Changes to a nanobody directed at FEI 2

The target is the LRR receptor-like serine/threonine-protein kinase FEI 2.

Target sequence: MSSLFGNFQWPLLQCILLLCTLAKEIRTLSPDGQALVNFRTAILSSDGVIQQWRPEDPDPCGWKGVKCDPKSKRVISLSLPGHKLSGSISPDIGKLDQLQFLALHDNNFYGTIPSDIGNCTYLGSLFLQGNYLSGLIPSELGNISELENLDLSSNSLSGSIPPSLGKLNKLVLL

Starting nanobody, numbered sequentially along the chain: DVQLQESGGGLVQAGGSLRLSCAASGSIDDINLMGWWRQAPGKEREFVARIFSEGSTYLADSVKGRFTISIDSAENTLALQMNRLKPEDTAVYYCFAWLRGRYWGQGTQVTVSS

In silico complex, binder last:
Amino acid sequence: MSSLFGNFQWPLLQCILLLCTLAKEIRTLSPDGQALVNFRTAILSSDGVIQQWRPEDPDPCGWKGVKCDPKSKRVISLSLPGHKLSGSISPDIGKLDQLQFLALHDNNFYGTIPSDIGNCTYLGSLFLQGNYLSGLIPSELGNISELENLDLSSNSLSGSIPPSLGKLNKLVLL
Amino acid sequence: DVQLQESGGGLVQAGGSLRLSCAASGSIDDINLMGWWRQAPGKEREFVARIFSEGSTYLADSVKGRFTISIDSAENTLALQMNRLKPEDTAVYYCFAWLRGRYWGQGTQVTVSS
Repeated sequence: MSSLFGNFQWPLLQCILLLCTLAKEIRTLSPDGQALVNFRTAILSSDGVIQQWRPEDPDPCGWKGVKCDPKSKRVISLSLPGHKLSGSISPDIGKLDQLQFLALHDNNFYGTIPSDIGNCTYLGSLFLQGNYLSGLIPSELGNISELENLDLSSNSLSGSIPPSLGKLNKLVLL
Repeated sequence: DVQLQESGGGLVQAGGSLRLSCAASGSIDDINLMGWWRQAPGKEREFVARIFSEGSTYLADSVKGRFTISIDSAENTLALQMNRLKPEDTAVYYCFAWLRGRYWGQGTQVTVSS
């Protein structure tokens, strides 16, 4: 009874282990990668730089302009300056909540700065200068306590600087 | 962790040139932004120039056309070429790097005599 049960169990265990290894090899794009895919869909034209981004990849860490933390594989930097990017900045940028560096300067972005960027609470640098961004500077930037470098110049932004930015004691205006 | 050391400062006559260098210890591949700030006696530190890892550069209006910023990745050095120097350029020049925070060098004195 025990030897039959033992022998009968070995092939089943091998099938379970094989299915587990197959499941490991079937990987979906990380949530950060999916947020970047959604970010790309808001871009209507470019010099082709973001066409290198392959949604079939397991993570975005080899994509042009993207840097990840080597341990967590979370996106910590997105830098795509001077690529003729035209379109809007997707609110999904706020899903990159480990982002520390964002540089989209010298492109053709239009529309507003999404308030969702306030969800990137570890963001230390934000460079959006030299675009066609419009509307108000979102007060949610005041939620980004780590913000040190901010450049929004050479845009079509309106209104006054939100009072919430006065609370950012690490901010060094460029 | 990054350590920065400036060199190349000194005394120069107006109209002359100097080249400042900044040696970075640690991995320059992780640095997104480097640059130069300066502080004249009795004044706040002011921006001079910055360079992004992708090569885009920005210079303060007061130095445009006279100063050039560059990185030599092979030597792990940042450079500031300063031409047509004026007495107003007299200051301590600080190298900075941004890597999950801002790091400063110790500063190098530039003095421009009339």

All structures and outcomes are computed predictions, with no laboratory measurement behind them.

In step 1, p.Asp30Glu/p.Leu33Gly/p.Tyr58Trp/p.Trp98Arg is predicted to render the nanobody far less potent at binding the target. In the starting design, which serves as the baseline, binder Leu33 rests on target Phe127, and binder Tyr58 hydrogen bonds to target Asp106 and Gln129. Binder Trp98 covers target Gln100, Phe101, Gly124 and Ser125. The variant cannot be placed reliably, so its contacts are unknown, but removing the leucine and tryptophan plausibly uncovers both phenylalanines. The baseline stays.

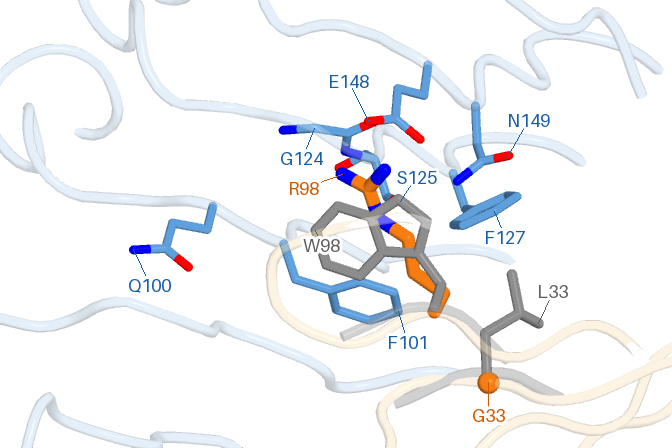
Binder p.Trp98Arg/p.Leu33Gly is laid onto the earlier pose near target Phe101 and Phe127, with old side chains gray, new ones orange and target residues blue. Here and below, any dashes link polar atoms that lie close in one sampled model; the text follows the consensus of the predictions, so the two can differ.

In step 2, what p.Asn32Asp/p.Leu99Asp does to predicted binding is strengthen it. Binder Asp32, in CDR1, keeps the asparagine's packing against target Phe101 and adds a salt bridge to target Lys67 and a hydrogen bond to target Ser77. In CDR3, Leu99 has no stable contact, whereas Asp99 pairs with the same lysine. Matching this positive charge probably explains the gain, although the two contributions cannot be separated. Both changes enter the baseline.

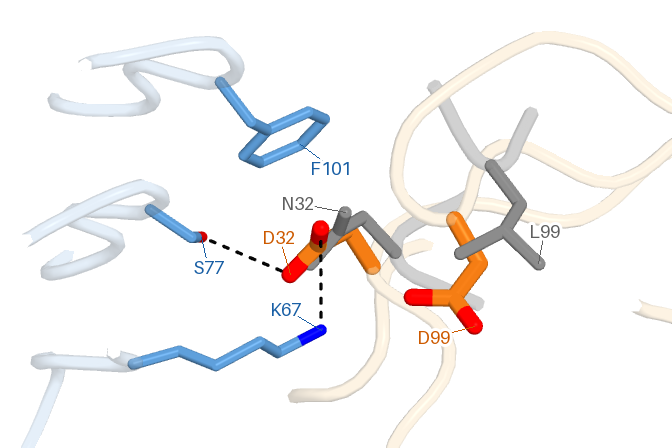
Binder p.Asn32Asp/p.Leu99Asp is shown with target Lys67, Ser77 and Phe101.

In step 3, the modeled complex suggests that p.Ile31Phe/p.Ser53Asn tightens binding relative to the baseline. Neither original residue contacts the target consistently. Binder Phe31 in CDR1 only grazes target Lys67, and Asn53 in CDR2 still has no partner, so the contacts do not explain the gain. Both changes are carried forward.

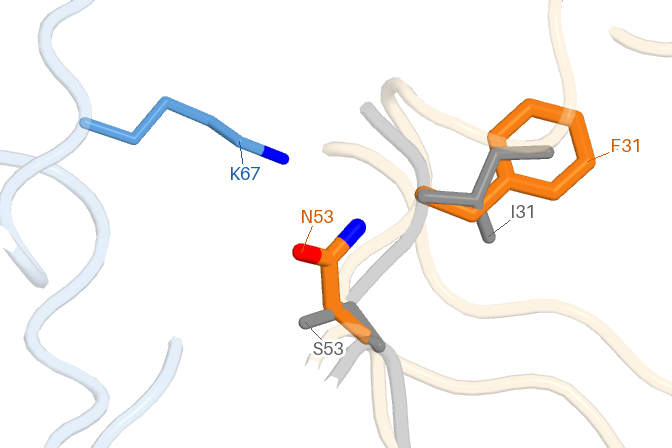
Binder p.Ile31Phe/p.Ser53Asn is shown with target Lys67.

Step 4 evaluates p.Ser56Thr/p.Tyr58Lys/p.Asp99Ala/p.Arg100Tyr, and the result is predicted to be a tighter binder than the baseline. In CDR2, Thr56 loses the serine's hydrogen bond to target His105, while binder Glu54 gains one. Binder Lys58 trades the tyrosine's contacts with target His105, Asp106 and Gln129 for a salt bridge to target Asp151. In CDR3, Ala99 gives up the bridge to target Lys67, but Tyr100 lies against target Lys67, Cys68 and Ile76, where the arginine meets only Ile76. The new charge pair and broader packing may outweigh the losses. All four changes join the baseline.

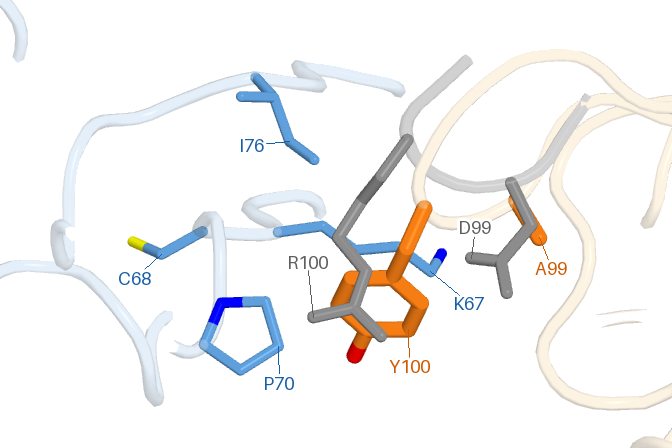
Binder p.Arg100Tyr/p.Asp99Ala is shown near target Lys67, Cys68 and Ile76, with the old binder laid onto the new pose.

In step 5, p.Asp30Met/p.Phe52His/p.Glu54Asp/p.Tyr100Asp is expected to make the nanobody a far less potent binder. In the baseline, binder Phe52 sits against target Phe101, His105 and Phe127, and binder Glu54 reaches target Pro81 and His105. No dependable complex emerges for the variant. A more polar ring at 52 and a small acid at 100 may both sacrifice nonpolar packing. The changes are dropped.

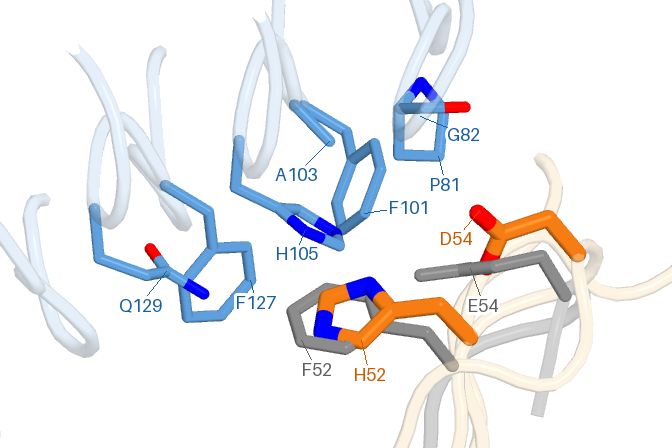
Binder p.Phe52His/p.Glu54Asp is shown with target Pro81, Phe101, His105 and Phe127.

In step 6, the effect of p.Asp30Asn/p.Asp32Glu/p.Arg50Asn/p.Ala99Val on computed binding is to weaken it greatly. Binder Asn30 and Glu32 preserve the contacts of the aspartates, and position 99 contributes little as either residue. Binder Asn50, however, loses the arginine's salt bridge to target Asp151 and most of its contact with target Phe127. This is the likeliest cause, although hydrogen bonds from binder Glu54 and Trp98 also disappear. The baseline is retained.

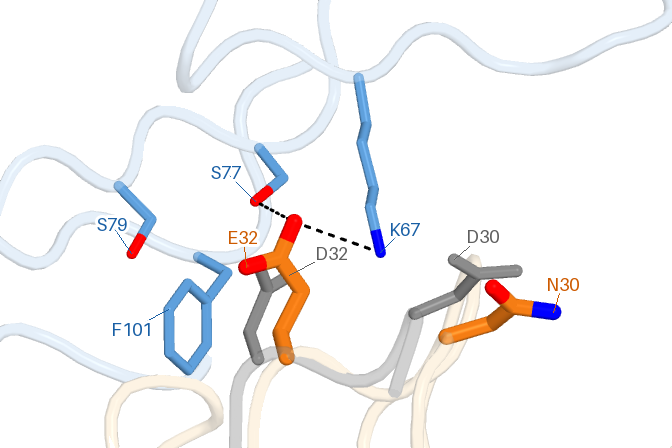
Binder p.Asp32Glu/p.Asp30Asn is shown with target Lys67, Ser77 and Phe101.

In step 7, modeling suggests that p.Asp32His/p.Ala99Asp greatly loosens binding compared with the baseline. Binder His32 still meets target Ser77 and Phe101 but forms no salt bridge to target Lys67, which also loses its backbone hydrogen bond with binder Asp30. Binder Asp99 now merely brushes that lysine, so an acid here apparently cannot stand in for one at 32. Neither change is kept.

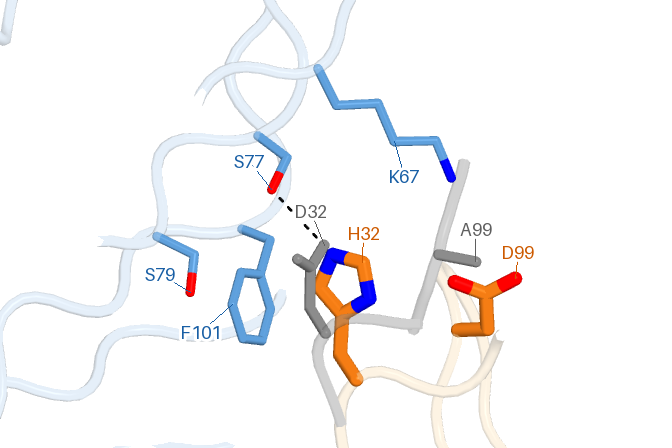
Binder p.Asp32His/p.Ala99Asp is shown with target Lys67, Ser77 and Phe101.

Step 8 tests p.Asp30Trp/p.Asp32Val/p.Tyr100Val/p.Gly101Met, giving a far looser predicted binder than the baseline. Binder Asp30, Asp32 and Tyr100 all engage target Lys67 beforehand, while binder Gly101 lies near target Ile76 and Gln100. The variant's placement is uncertain, but valine can supply neither the charge at 32 nor the broad ring at 100, which may leave the lysine poorly held. The baseline stands.

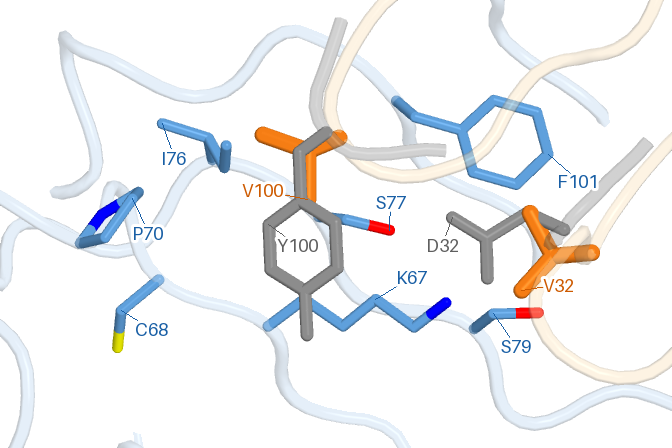
Binder p.Asp32Val/p.Tyr100Val is shown with target Lys67, Cys68, Ile76 and Ser77.

In step 9, p.Asp30Tyr/p.Asp32Thr/p.Glu54Leu/p.Trp98His renders the nanobody far less potent in predicted binding. Without a reliable complex, the explanation rests on the old contacts. Binder Thr32 lacks the charge that pairs with target Lys67, and the side chain of binder Leu54 cannot hydrogen bond to target His105. Binder His98 offers less surface than tryptophan to the patch around target Phe101. The set is discarded.

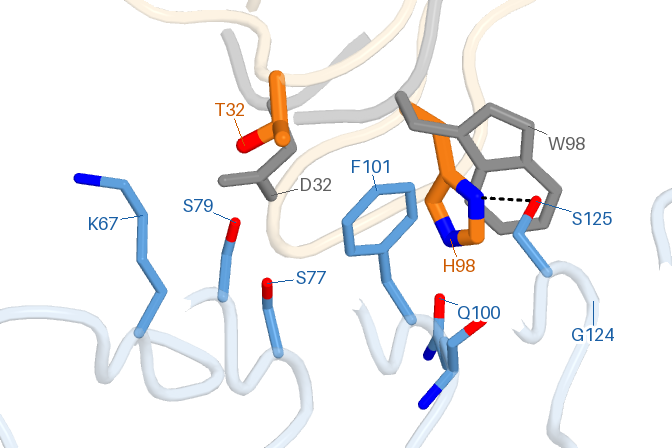
Binder p.Trp98His/p.Asp32Thr is shown with target Lys67, Gln100, Phe101 and Ser125.

In step 10, what p.Tyr100Ile/p.Gly101Ala does to modeled binding is weaken it. Binder Ile100 keeps contact with target Lys67 and reaches target Pro70, but loses the tyrosine's packing against target Cys68 and Ile76. Binder Ala101, like the glycine, makes only marginal contact. A flat ring seems to suit this surface better than a branched chain, though reduced loop flexibility could also matter. The baseline is unchanged.

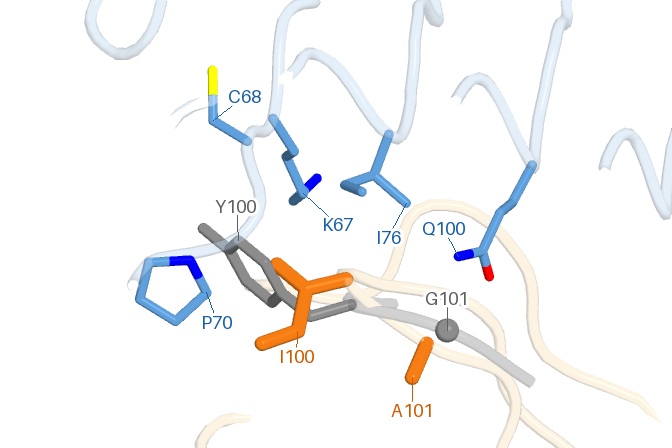
Binder p.Tyr100Ile/p.Gly101Ala is shown with target Lys67, Cys68, Pro70 and Ile76.

In step 11, the modeled complex indicates that p.Asp32Tyr/p.Phe52Ser/p.Lys58Asp/p.Tyr100Asp leaves binding much looser than in the baseline. The nanobody docks differently: its Tyr32 occupies target Phe101, His105 and Phe127, formerly covered by binder Phe52, and its Ser52 has no lasting contact. Binder Asp58 touches target Val172 instead of pairing with target Asp151, whose charge it now shares. A new salt bridge from binder Asp100 to target Lys67 apparently fails to compensate. None of the changes is retained.

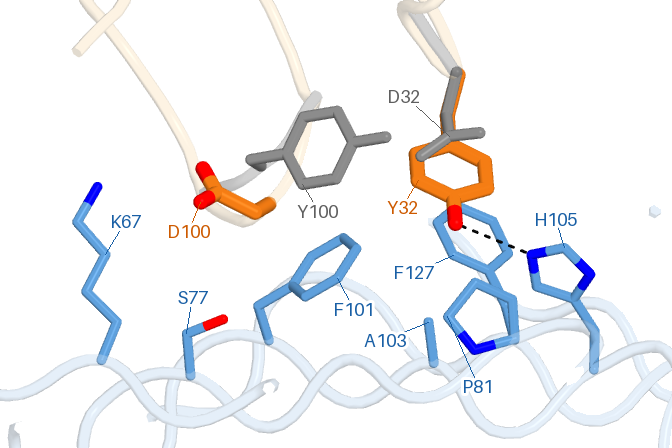
Binder p.Asp32Tyr/p.Tyr100Asp is shown near target Lys67, Phe101, His105 and Phe127, with the old binder laid onto the new pose.

Step 12 examines p.Asn53Glu/p.Thr56Ser, and the resulting nanobody is predicted to bind about as tightly as the baseline. Binder position 53 has no regular partner before or after, and both threonine and serine at 56 only skim target His105 and Asp106. These peripheral positions appear tolerant. The baseline remains in place.

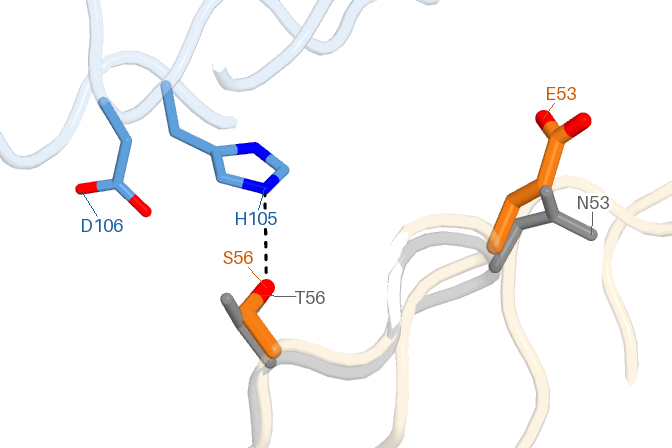
Binder p.Thr56Ser/p.Asn53Glu is shown with target His105 and Asp106.

In step 13, p.Glu54Tyr/p.Tyr100Glu is computed to render the nanobody far less potent at binding. The variant finds no well-defined position on the target. Binder Tyr54 may fit poorly where the glutamate meets target Pro81 and His105, and binder Glu100 probably cannot reproduce the ring's packing, despite the positive charge of target Lys67 nearby. Both changes are dropped.

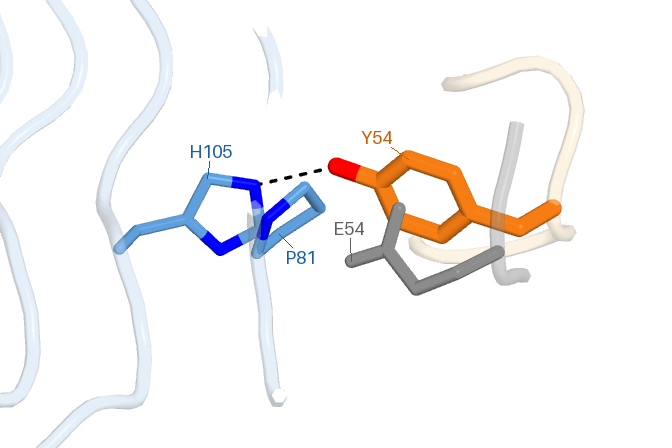
Binder p.Glu54Tyr is shown with target Pro81 and His105.

In step 14, the predicted effect of p.Phe31Ile/p.Asn53Ser/p.Tyr100Arg/p.Arg102Asn is to weaken binding. Binder Arg100 gains a salt bridge to target Asp69 and a hydrogen bond to target Gln100, but no longer lies against target Lys67 and Cys68. Binder Asn102 replaces a salt bridge to target Glu148 with hydrogen bonds to it and to target Asn149. The backbone hydrogen bond to target Lys67 shifts from binder Asp30 to Ile31. The new polar contacts may not repay the losses, and reversing step 3 may also contribute. The baseline stays.

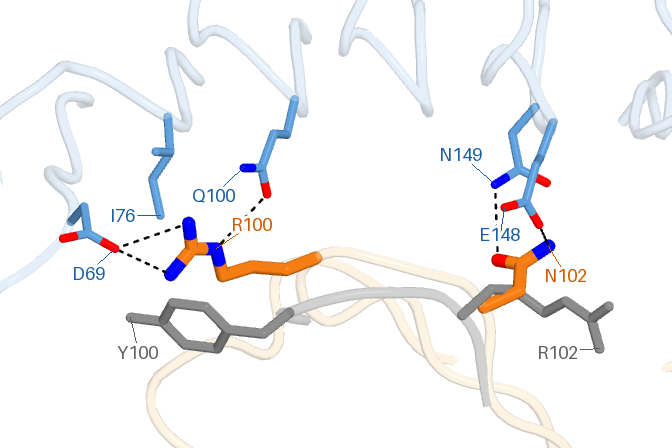
Binder p.Tyr100Arg/p.Arg102Asn is shown near target Asp69, Gln100, Glu148 and Asn149, with the old binder laid onto the new pose.

In step 15, the prediction for p.Asp32His/p.Glu54Thr is much looser binding than the baseline. No trustworthy arrangement of the complex is obtained. Binder His32 presumably forfeits the salt bridge to target Lys67, as in step 7, and binder Thr54 may be too short to reach target His105. Neither change is adopted.

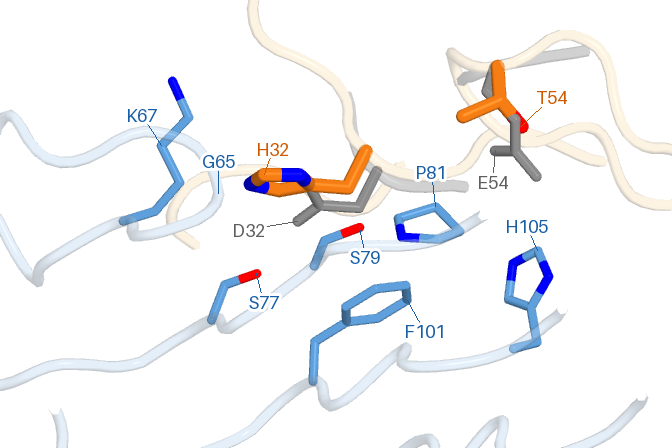
Binder p.Asp32His/p.Glu54Thr is shown with target Lys67, Ser77, Pro81 and His105.

The best design is that of step 4, which carries p.Ile31Phe/p.Asn32Asp/p.Ser53Asn/p.Ser56Thr/p.Tyr58Lys/p.Leu99Ala/p.Arg100Tyr. Its interface is modeled with confidence, and it is predicted to bind far better than the starting nanobody.

Final sequence: DVQLQESGGGLVQAGGSLRLSCAASGSIDDFDLMGWWRQAPGKEREFVARIFNEGTTKLADSVKGRFTISIDSAENTLALQMNRLKPEDTAVYYCFAWAYGRYWGQGTQVTVSS

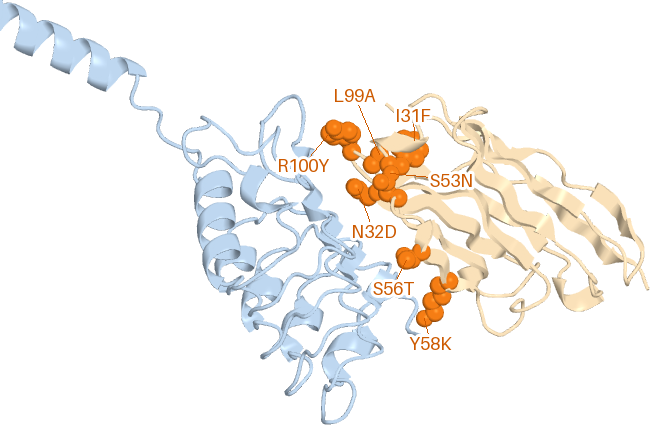
The whole final complex shows the target in pale blue and the binder in pale orange, with side chains that differ from the start as orange spheres.

The predictions favor a binder that covers target Phe101 and Phe127 with large nonpolar side chains, here Leu33, Phe52 and Trp98, and matches the surrounding charges. Target Lys67 is best served by an acid at binder position 32 and a tyrosine at 100 that also reaches target Cys68 and Ile76. Target Asp151 pairs with binder Arg50 and Lys58, and target Glu148 with binder Arg102. Binder Glu54 supplies a hydrogen bond to target His105, and framework Trp37 rests on target Val172.

Binder positions 53 and 56 appear to allow some variation. The predictions discourage removing the charge at 32 or 50, reversing it at 58, shrinking the nonpolar core, or replacing Glu54 or Tyr100. Because every step combines changes, these preferences for single positions remain inferences.